# Swapping side chains in a minibinder for SuhB

The target is the Nus factor SuhB from Enterobacteriaceae.

Target sequence: MHPMLNIAVRAARKAGNLIAKHYETPDTVETSQKGSNDFVTNVDKAAEAIIIETIRKSYPQHTIITEESGEHAGEEQDVQWVIDPLDGTTNFVKRLPHFSVSIAVRIKGRTEVAVGLRSDA

Starting binder sequence: MNLIFVYIPRPEDGEPEYLIYIDEDVYIEIYPTKDPNKKNVYVYKGGEPVAVFVAENVKPDYESFEKIVERAKKYLF

Predicted complex (target, then binder):
Amino acid sequence: MHPMLNIAVRAARKAGNLIAKHYETPDTVETSQKGSNDFVTNVDKAAEAIIIETIRKSYPQHTIITEESGEHAGEEQDVQWVIDPLDGTTNFVKRLPHFSVSIAVRIKGRTEVAVGLRSDA
Amino acid sequence: MNLIFVYIPRPEDGEPEYLIYIDEDVYIEIYPTKDPNKKNVYVYKGGEPVAVFVAENVKPDYESFEKIVERAKKYLF
């Protein structure tokens, strides 16, 4: 099993646990309205931060691209982690509903693995 | 319980592999076969294979994967 897959799964699990915890106590969720259809919550920011931290511990040189905070450039331009903690953006996750976390690893522009976490329904 | 779905797009014959993590040390691997309607399913616990079966009419959708997960759980509990 690929080491990057292990890290992607670990990152998704940590983010998913945080998201699930906030759904148990919804009065701790804050939203920002920006005059668009997008709402940014403290949960989104915290989940993204956990994912970035988890990846950077093992691969500080890889680039990380996120929906909320954009590009976190690394020295290794060929390996990119694409992160959408509350929406799916990969080919795999487009066909599966209700992913809470989506992480794709791209190498030289090709998706090598994609991970989607489905919260307990 | 959070399920983690993994998509691996690179069997050279064009069919992807899937993994589904059911628990921390419990996962299944879903491999293509020559029959596009059939997949080989391997169930792992603690890093060791504990079951193998063939799933039929597998589509890349939640209903198909949920049926596979429920069948796999019978070997685990």

All structures here are computer models, and every effect on binding is predicted from them rather than measured.

## Trial 1

Q: True or false: swapping binder phenylalanine 5 to tryptophan improves predicted binding over the starting design.

A: True. The variant becomes the parent sequence, the best design so far, on which swaps are made and judged. Position 5 lies in the binder's first strand, which pairs with a target strand, and it keeps its backbone hydrogen bond to target Gly116. Phe5 rests against target Phe92, Leu96 and Phe99, whereas Trp5 covers target Ala114, Val115 and Gly116, so the broader ring may reinforce the pairing. Binder Arg10 also gains contacts with target Arg110 and Thr111, though some packing elsewhere is lost.

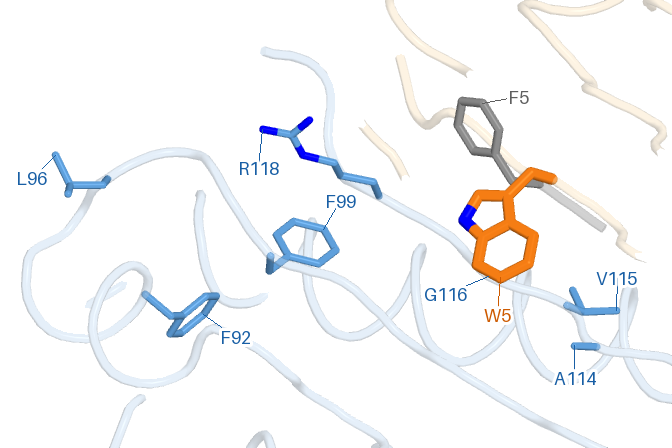
Binder phenylalanine 5 (gray) to tryptophan (orange), with target residues in blue, including Phe92, Leu96, Phe99 and Ala114 to Gly116. Throughout, dashed lines are the polar contacts of just the one model drawn; the description keeps to bonds found in a majority of the models.

## Trial 2

Q: Comment on whether swapping binder leucine 3 to lysine, isoleucine 8 to valine and leucine 19 to serine favours or disfavours binding.

A: It is predicted to do neither, and the parent sequence stays. In the first strand, Lys3 gains a salt bridge to target Asp120, while Val8 loses isoleucine's contact with target His2. In the second, Ser19 loses leucine's contact with target Met1. These effects may cancel, or each may be small.

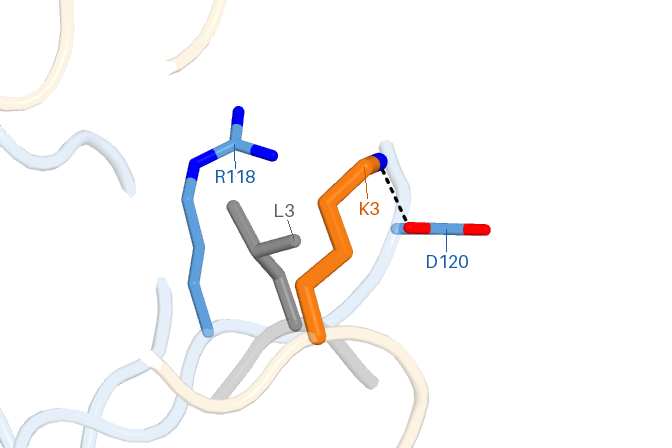
Binder leucine 3 to lysine, with target Arg118 and Asp120.

## Trial 3

Q: Should I worry about binding if binder leucine 3 is swapped to tyrosine?

A: No, binding is predicted to improve, and Tyr3 is kept. It retains the backbone hydrogen bond to target Arg118 and now also lies against that residue. An aromatic ring suits arginine's long chain and flat charged end, which may explain the gain. Next door, binder Asn2 leaves target Leu117 and forms hydrogen bonds with target Ser119 and Asp120.

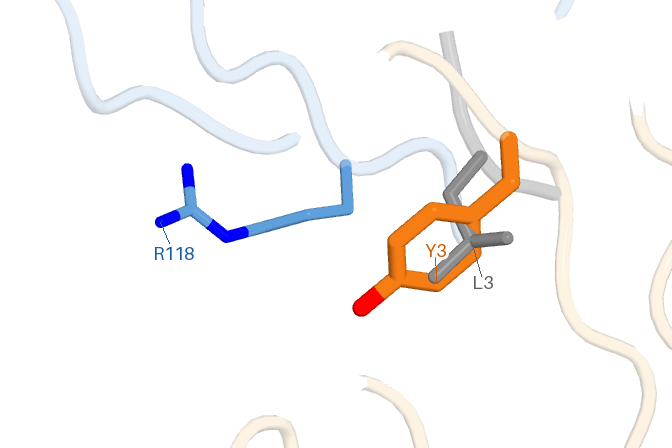
Binder leucine 3 to tyrosine, with target Arg118.

## Trial 4

Q: What is the verdict on binder valine 6 to tyrosine together with proline 9 to isoleucine?

A: Strongly detrimental to predicted binding, so neither is kept. In the parent sequence, Val6 on the first strand touches target Leu5, and Pro9 in the following loop meets target Thr111 and Glu112. The variant cannot be placed reliably on the target. Tyrosine may be too bulky, or losing proline may loosen the loop, but the two swaps cannot be judged separately.

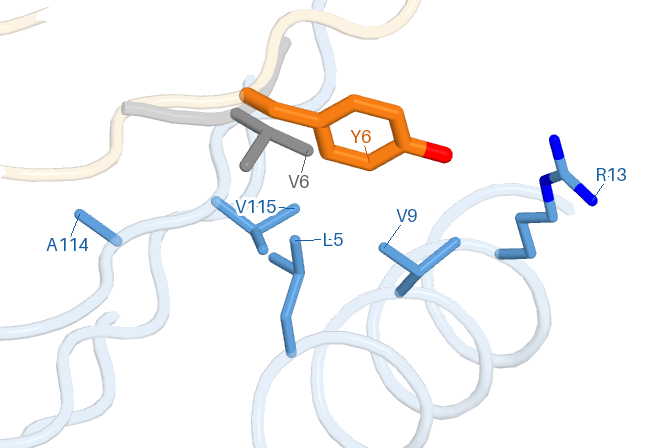
Binder valine 6 to tyrosine, with target Leu5, Val9, Arg13, Ala114 and Val115.

## Trial 5

Q: True or false: swapping binder isoleucine 4 to glutamate gives a variant that outperforms the parent sequence.

A: False, it is predicted to bind far worse and is dropped. Ile4 reaches from the first strand to target Val9 and Arg13 on a helix and Leu117 on a strand. With glutamate, the model finds no dependable binding arrangement. A charged group probably sits poorly on this largely nonpolar patch, even with an arginine nearby.

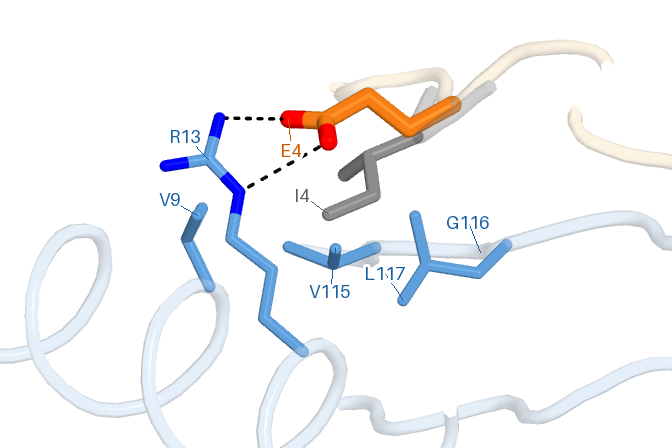
Binder isoleucine 4 to glutamate, with target residues including Val9, Arg13 and Leu117.

## Trial 6

Q: Does binder glutamate 15 to aspartate favour or disfavour binding?

A: It disfavours predicted binding, so Glu15 stays. From its loop, Glu15 makes a hydrogen bond to target His2. Aspartate has the same charge but is one carbon shorter and holds no lasting target contact, which suggests that reach matters. Binder Ile8 also loses touch with target His2, and binder Asn2 loses its bond to target Asp120.

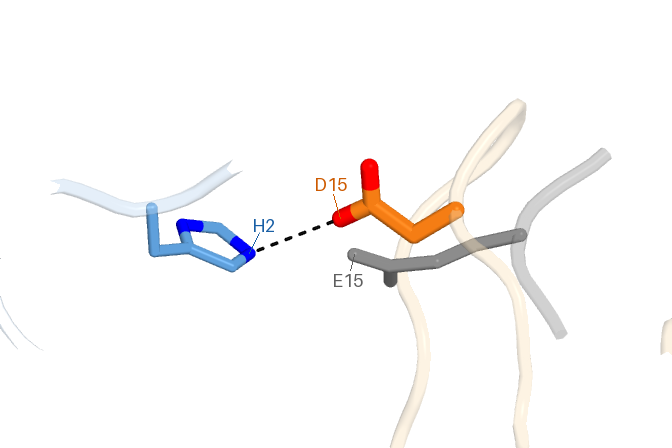
Binder glutamate 15 to aspartate, with target His2.

## Trial 7

Q: Is there cause for concern in swapping binder tryptophan 5 to tyrosine and tyrosine 62 to aspartate?

A: No, the pair is expected to enhance binding, and both enter the parent sequence. Tyr5 keeps the backbone bond to target Gly116, but its packing shifts to target Arg118. On the binder's helix, Asp62 replaces tyrosine's hydrogen bond and packing against Arg118 with a salt bridge. Binder Tyr3 stops packing against that arginine. Pairing opposite charges is a plausible benefit, though neither swap can be credited alone.

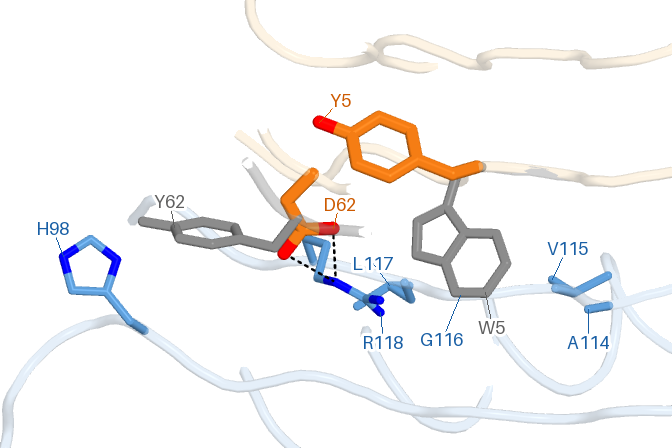
Binder tryptophan 5 to tyrosine and tyrosine 62 to aspartate, with target His98 and Ala114 to Arg118.

## Trial 8

Q: What is the verdict on binder methionine 1 to serine, tyrosine 5 to tryptophan and glutamate 48 to lysine?

A: Beneficial for predicted binding, and all three carry forward. Trp5 again covers target Ala114 to Gly116, and binder Tyr3 returns to target Arg118. Ser1, like methionine, bonds to target Asp120 through its backbone, while position 48, in the fifth strand, has no persistent target contact with either residue. The restored ring packing may be what helps, but it is not isolated here.

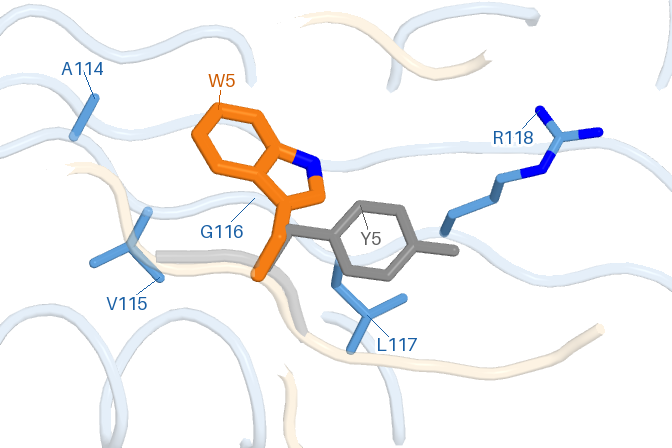
Binder tyrosine 5 to tryptophan, with target Ala114 to Arg118.

## Trial 9

Q: True or false: in this updated parent sequence, binder isoleucine 4 to glutamate improves binding.

A: False, predicted binding again falls sharply, and Ile4 stays. Isoleucine here nestles against target Arg13 and Leu117, while the glutamate variant has no trustworthy placement. The swaps accepted elsewhere apparently cannot make up for losing this nonpolar side chain.

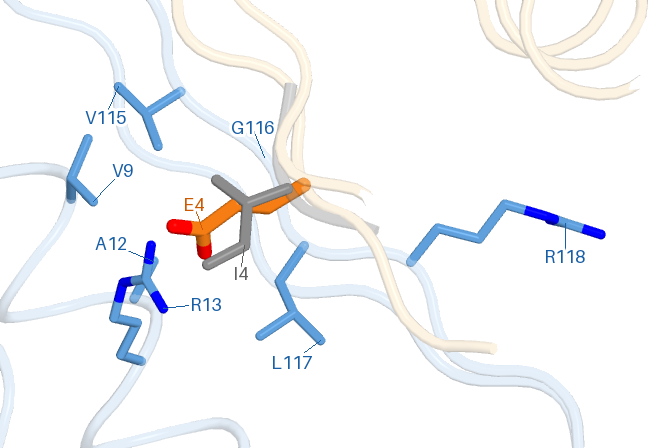
Binder isoleucine 4 to glutamate, overlaid on the parent sequence's pose, with target residues including Val9, Arg13 and Leu117.

## Trial 10

Q: Comment on whether binder arginine 10 to lysine favours or disfavours binding.

A: It is computed to disfavour binding and is not kept. Arg10, in a loop, leans on target Arg110, donates a hydrogen bond to the backbone of target Thr111 and forms a salt bridge with target Glu112. Lysine loses these interactions yet stays near the positive charge of Arg110. Binder Pro9 also loses contact with Glu112. Arginine's broad guanidinium group seems to supply something that charge alone cannot.

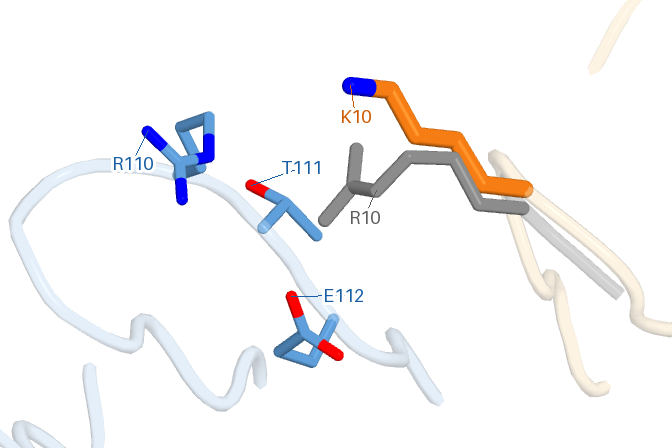
Binder arginine 10 to lysine, with target Arg110, Thr111 and Glu112.

## Trial 11

Q: Should I worry about combining binder isoleucine 4 to glutamate with lysine 73 to arginine?

A: Yes, binding is predicted to worsen greatly, and both are dropped. This time Glu4 is modelled against target Arg13 and Leu117, even forming a salt bridge with Arg13, while binder Asn2 loses target Ser119. Helix position 73 stays off the interface. Given trials 5 and 9, glutamate is the likely cause: a salt bridge may not repay the cost of taking its charge out of water.

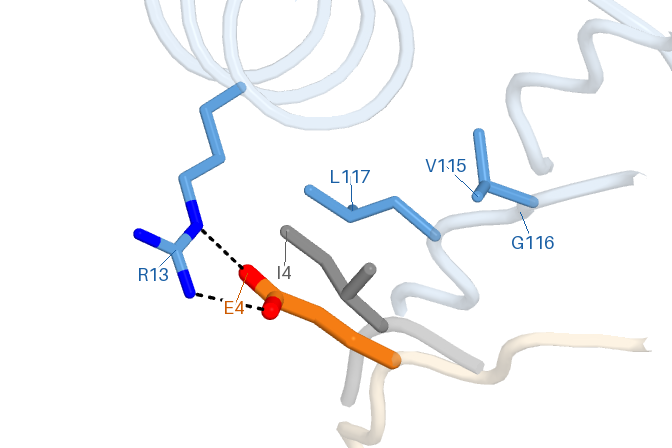
Binder isoleucine 4 to glutamate, with target Arg13 and Val115 to Leu117.

## Trial 12

Q: What is the verdict on binder glutamate 66 to aspartate?

A: Neutral for predicted binding, so the parent sequence keeps Glu66. Either acid reaches from the binder's helix to form a salt bridge with target Arg118. Aspartate also avoids glutamate's closeness to the negative target Asp120, without evident benefit. Unlike at position 15, shortening preserves the main contact, which may be why it is tolerated.

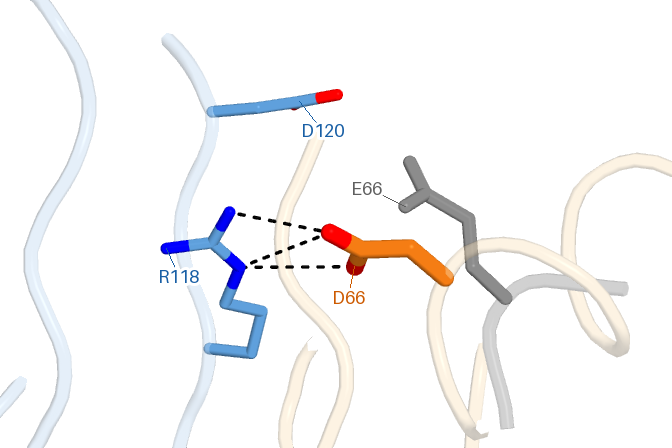
Binder glutamate 66 to aspartate, with target Arg118 and Asp120.

## Trial 13

Q: True or false: with binder tyrosine 3 swapped to lysine, the design outperforms the parent sequence.

A: False, its predicted binding is far weaker, and Tyr3 stays. Lys3 keeps the backbone bond to target Arg118 and adds a salt bridge to target Asp120, but the packing against Arg118 disappears, as do binder Asn2's contacts with target Ser119. The ring appears to be worth more than the salt bridge. This fits the tie in trial 2, where lysine, alongside other swaps, replaces the less favoured leucine.

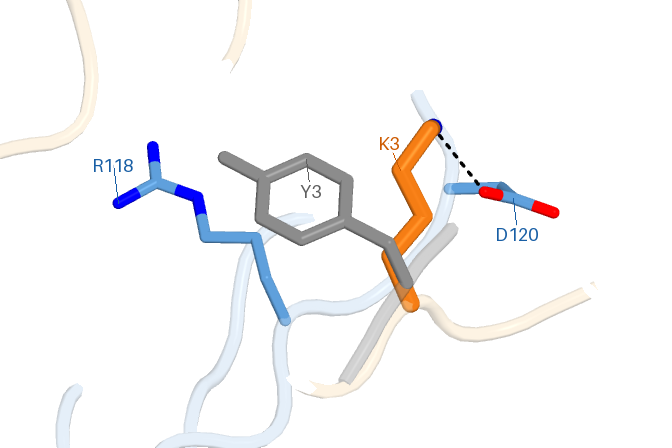
Binder tyrosine 3 to lysine, with target Arg118 and Asp120.

## Trial 14

Q: Does binder asparagine 2 to serine favour or disfavour binding?

A: Neither, according to the prediction, and Asn2 remains. Just ahead of the first strand, it forms hydrogen bonds with target Ser119 and the backbone of target Asp120. Serine still touches Ser119 but lacks those bonds. They may add little, perhaps because water can substitute for them near a chain end.

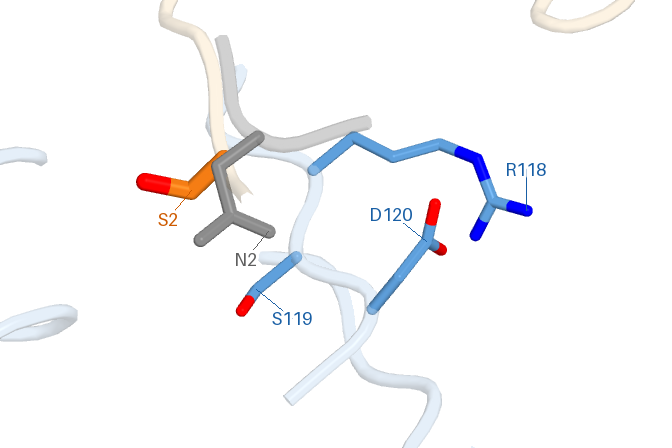
Binder asparagine 2 to serine, with target Arg118, Ser119 and Asp120.

## Trial 15

Q: Need I worry about binder asparagine 2 to methionine together with lysine 73 to arginine?

A: No, predicted binding is about the same, and the parent sequence is unchanged. Met2 trades asparagine's hydrogen bonds for packing against target Gly16, Ala20, Phe99 and Leu117, and still touches Ser119. Arg73, like lysine, has no regular target partner. The wider contact brings no clear gain, and the contacts alone do not explain why.

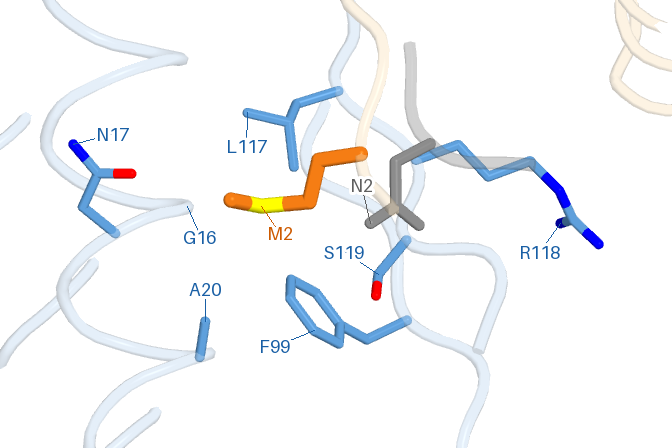
Binder asparagine 2 to methionine, with target residues including Gly16, Ala20, Phe99, Leu117 and Ser119.

## Trial 16

Q: What is the verdict on binder serine 1 to lysine together with arginine 10 to tyrosine?

A: Detrimental to modelled binding, so neither is adopted. Lys1 still holds target Asp120 through its backbone. Tyr10 lies against target Arg110 without the charge repulsion, but lacks the hydrogen bond to target Thr111 and the salt bridge to target Glu112. The same losses in trial 10 point to position 10, although Lys1 may contribute.

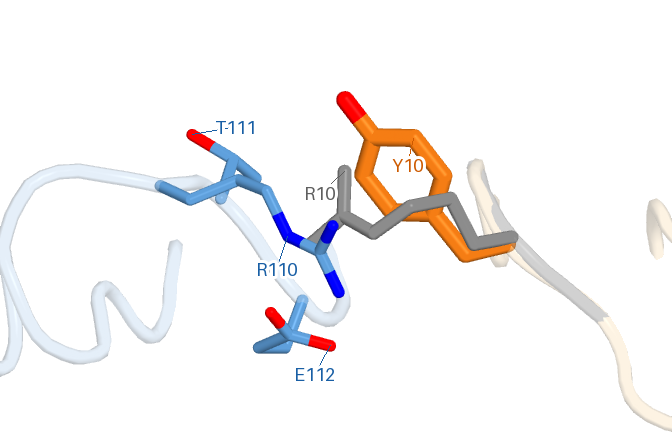
Binder arginine 10 to tyrosine, with target Arg110, Thr111 and Glu112.

## Trial 17

Q: True or false: binder tryptophan 5 to asparagine improves on the parent sequence.

A: False, binding is predicted to be much worse, and Trp5 stays. Asn5 keeps the backbone bond to target Gly116, but its small polar side chain no longer covers target Ala114 to Gly116. Binder Pro9 also loses target Glu112. Phenylalanine, tyrosine and tryptophan all find packing from this position, which suggests that the backbone bond needs a ring's support.

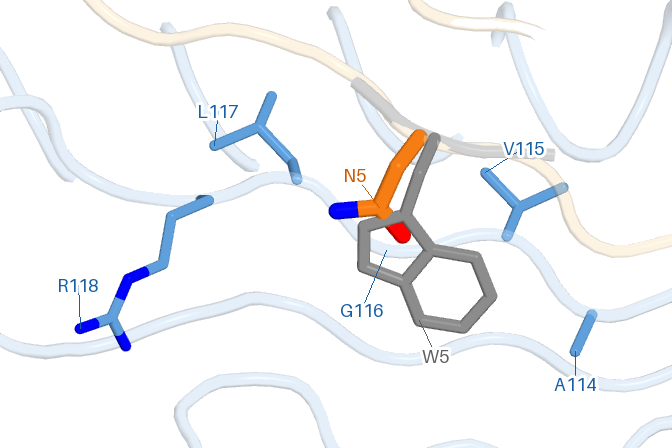
Binder tryptophan 5 to asparagine, with target Ala114 to Arg118.

## The resulting design

The best design comes from trial 8 and is predicted to bind far better than the start, with a confidently modelled interface. It carries methionine 1 to serine, leucine 3 to tyrosine, phenylalanine 5 to tryptophan, glutamate 48 to lysine and tyrosine 62 to aspartate.

Final binder sequence: SNYIWVYIPRPEDGEPEYLIYIDEDVYIEIYPTKDPNKKNVYVYKGGKPVAVFVAENVKPDDESFEKIVERAKKYLF

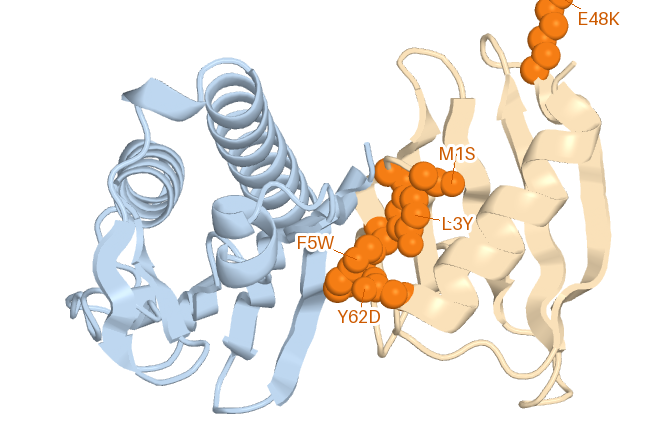
The final complex, with the target in pale blue, the binder in pale orange and side chains that differ from the start as orange spheres.

## What SuhB wants from a binder

The predictions favour a binder strand that pairs with the backbone of target Ala114, Gly116 and Arg118. Binder positions 3 to 5 appear to carry the interface, with tyrosine at 3 against target Arg118, nonpolar isoleucine at 4 against target Arg13 and Leu117, and tryptophan at 5 across the target strand.

Around this core, they favour binder Arg10 for target Thr111 and Glu112, and binder Glu15 to reach target His2. Acids at binder positions 62 and 66 complement target Arg118, although Asp62 is never tested alone and either acid serves at 66. Binder position 2 tolerates both polar and nonpolar replacements.

The predictions argue most strongly against lysine in place of binder Tyr3, glutamate at 4, asparagine at 5, and tyrosine at 6 combined with isoleucine at 9. Along this strand, they favour keeping well-fitted aromatic and nonpolar side chains over trading them for salt bridges.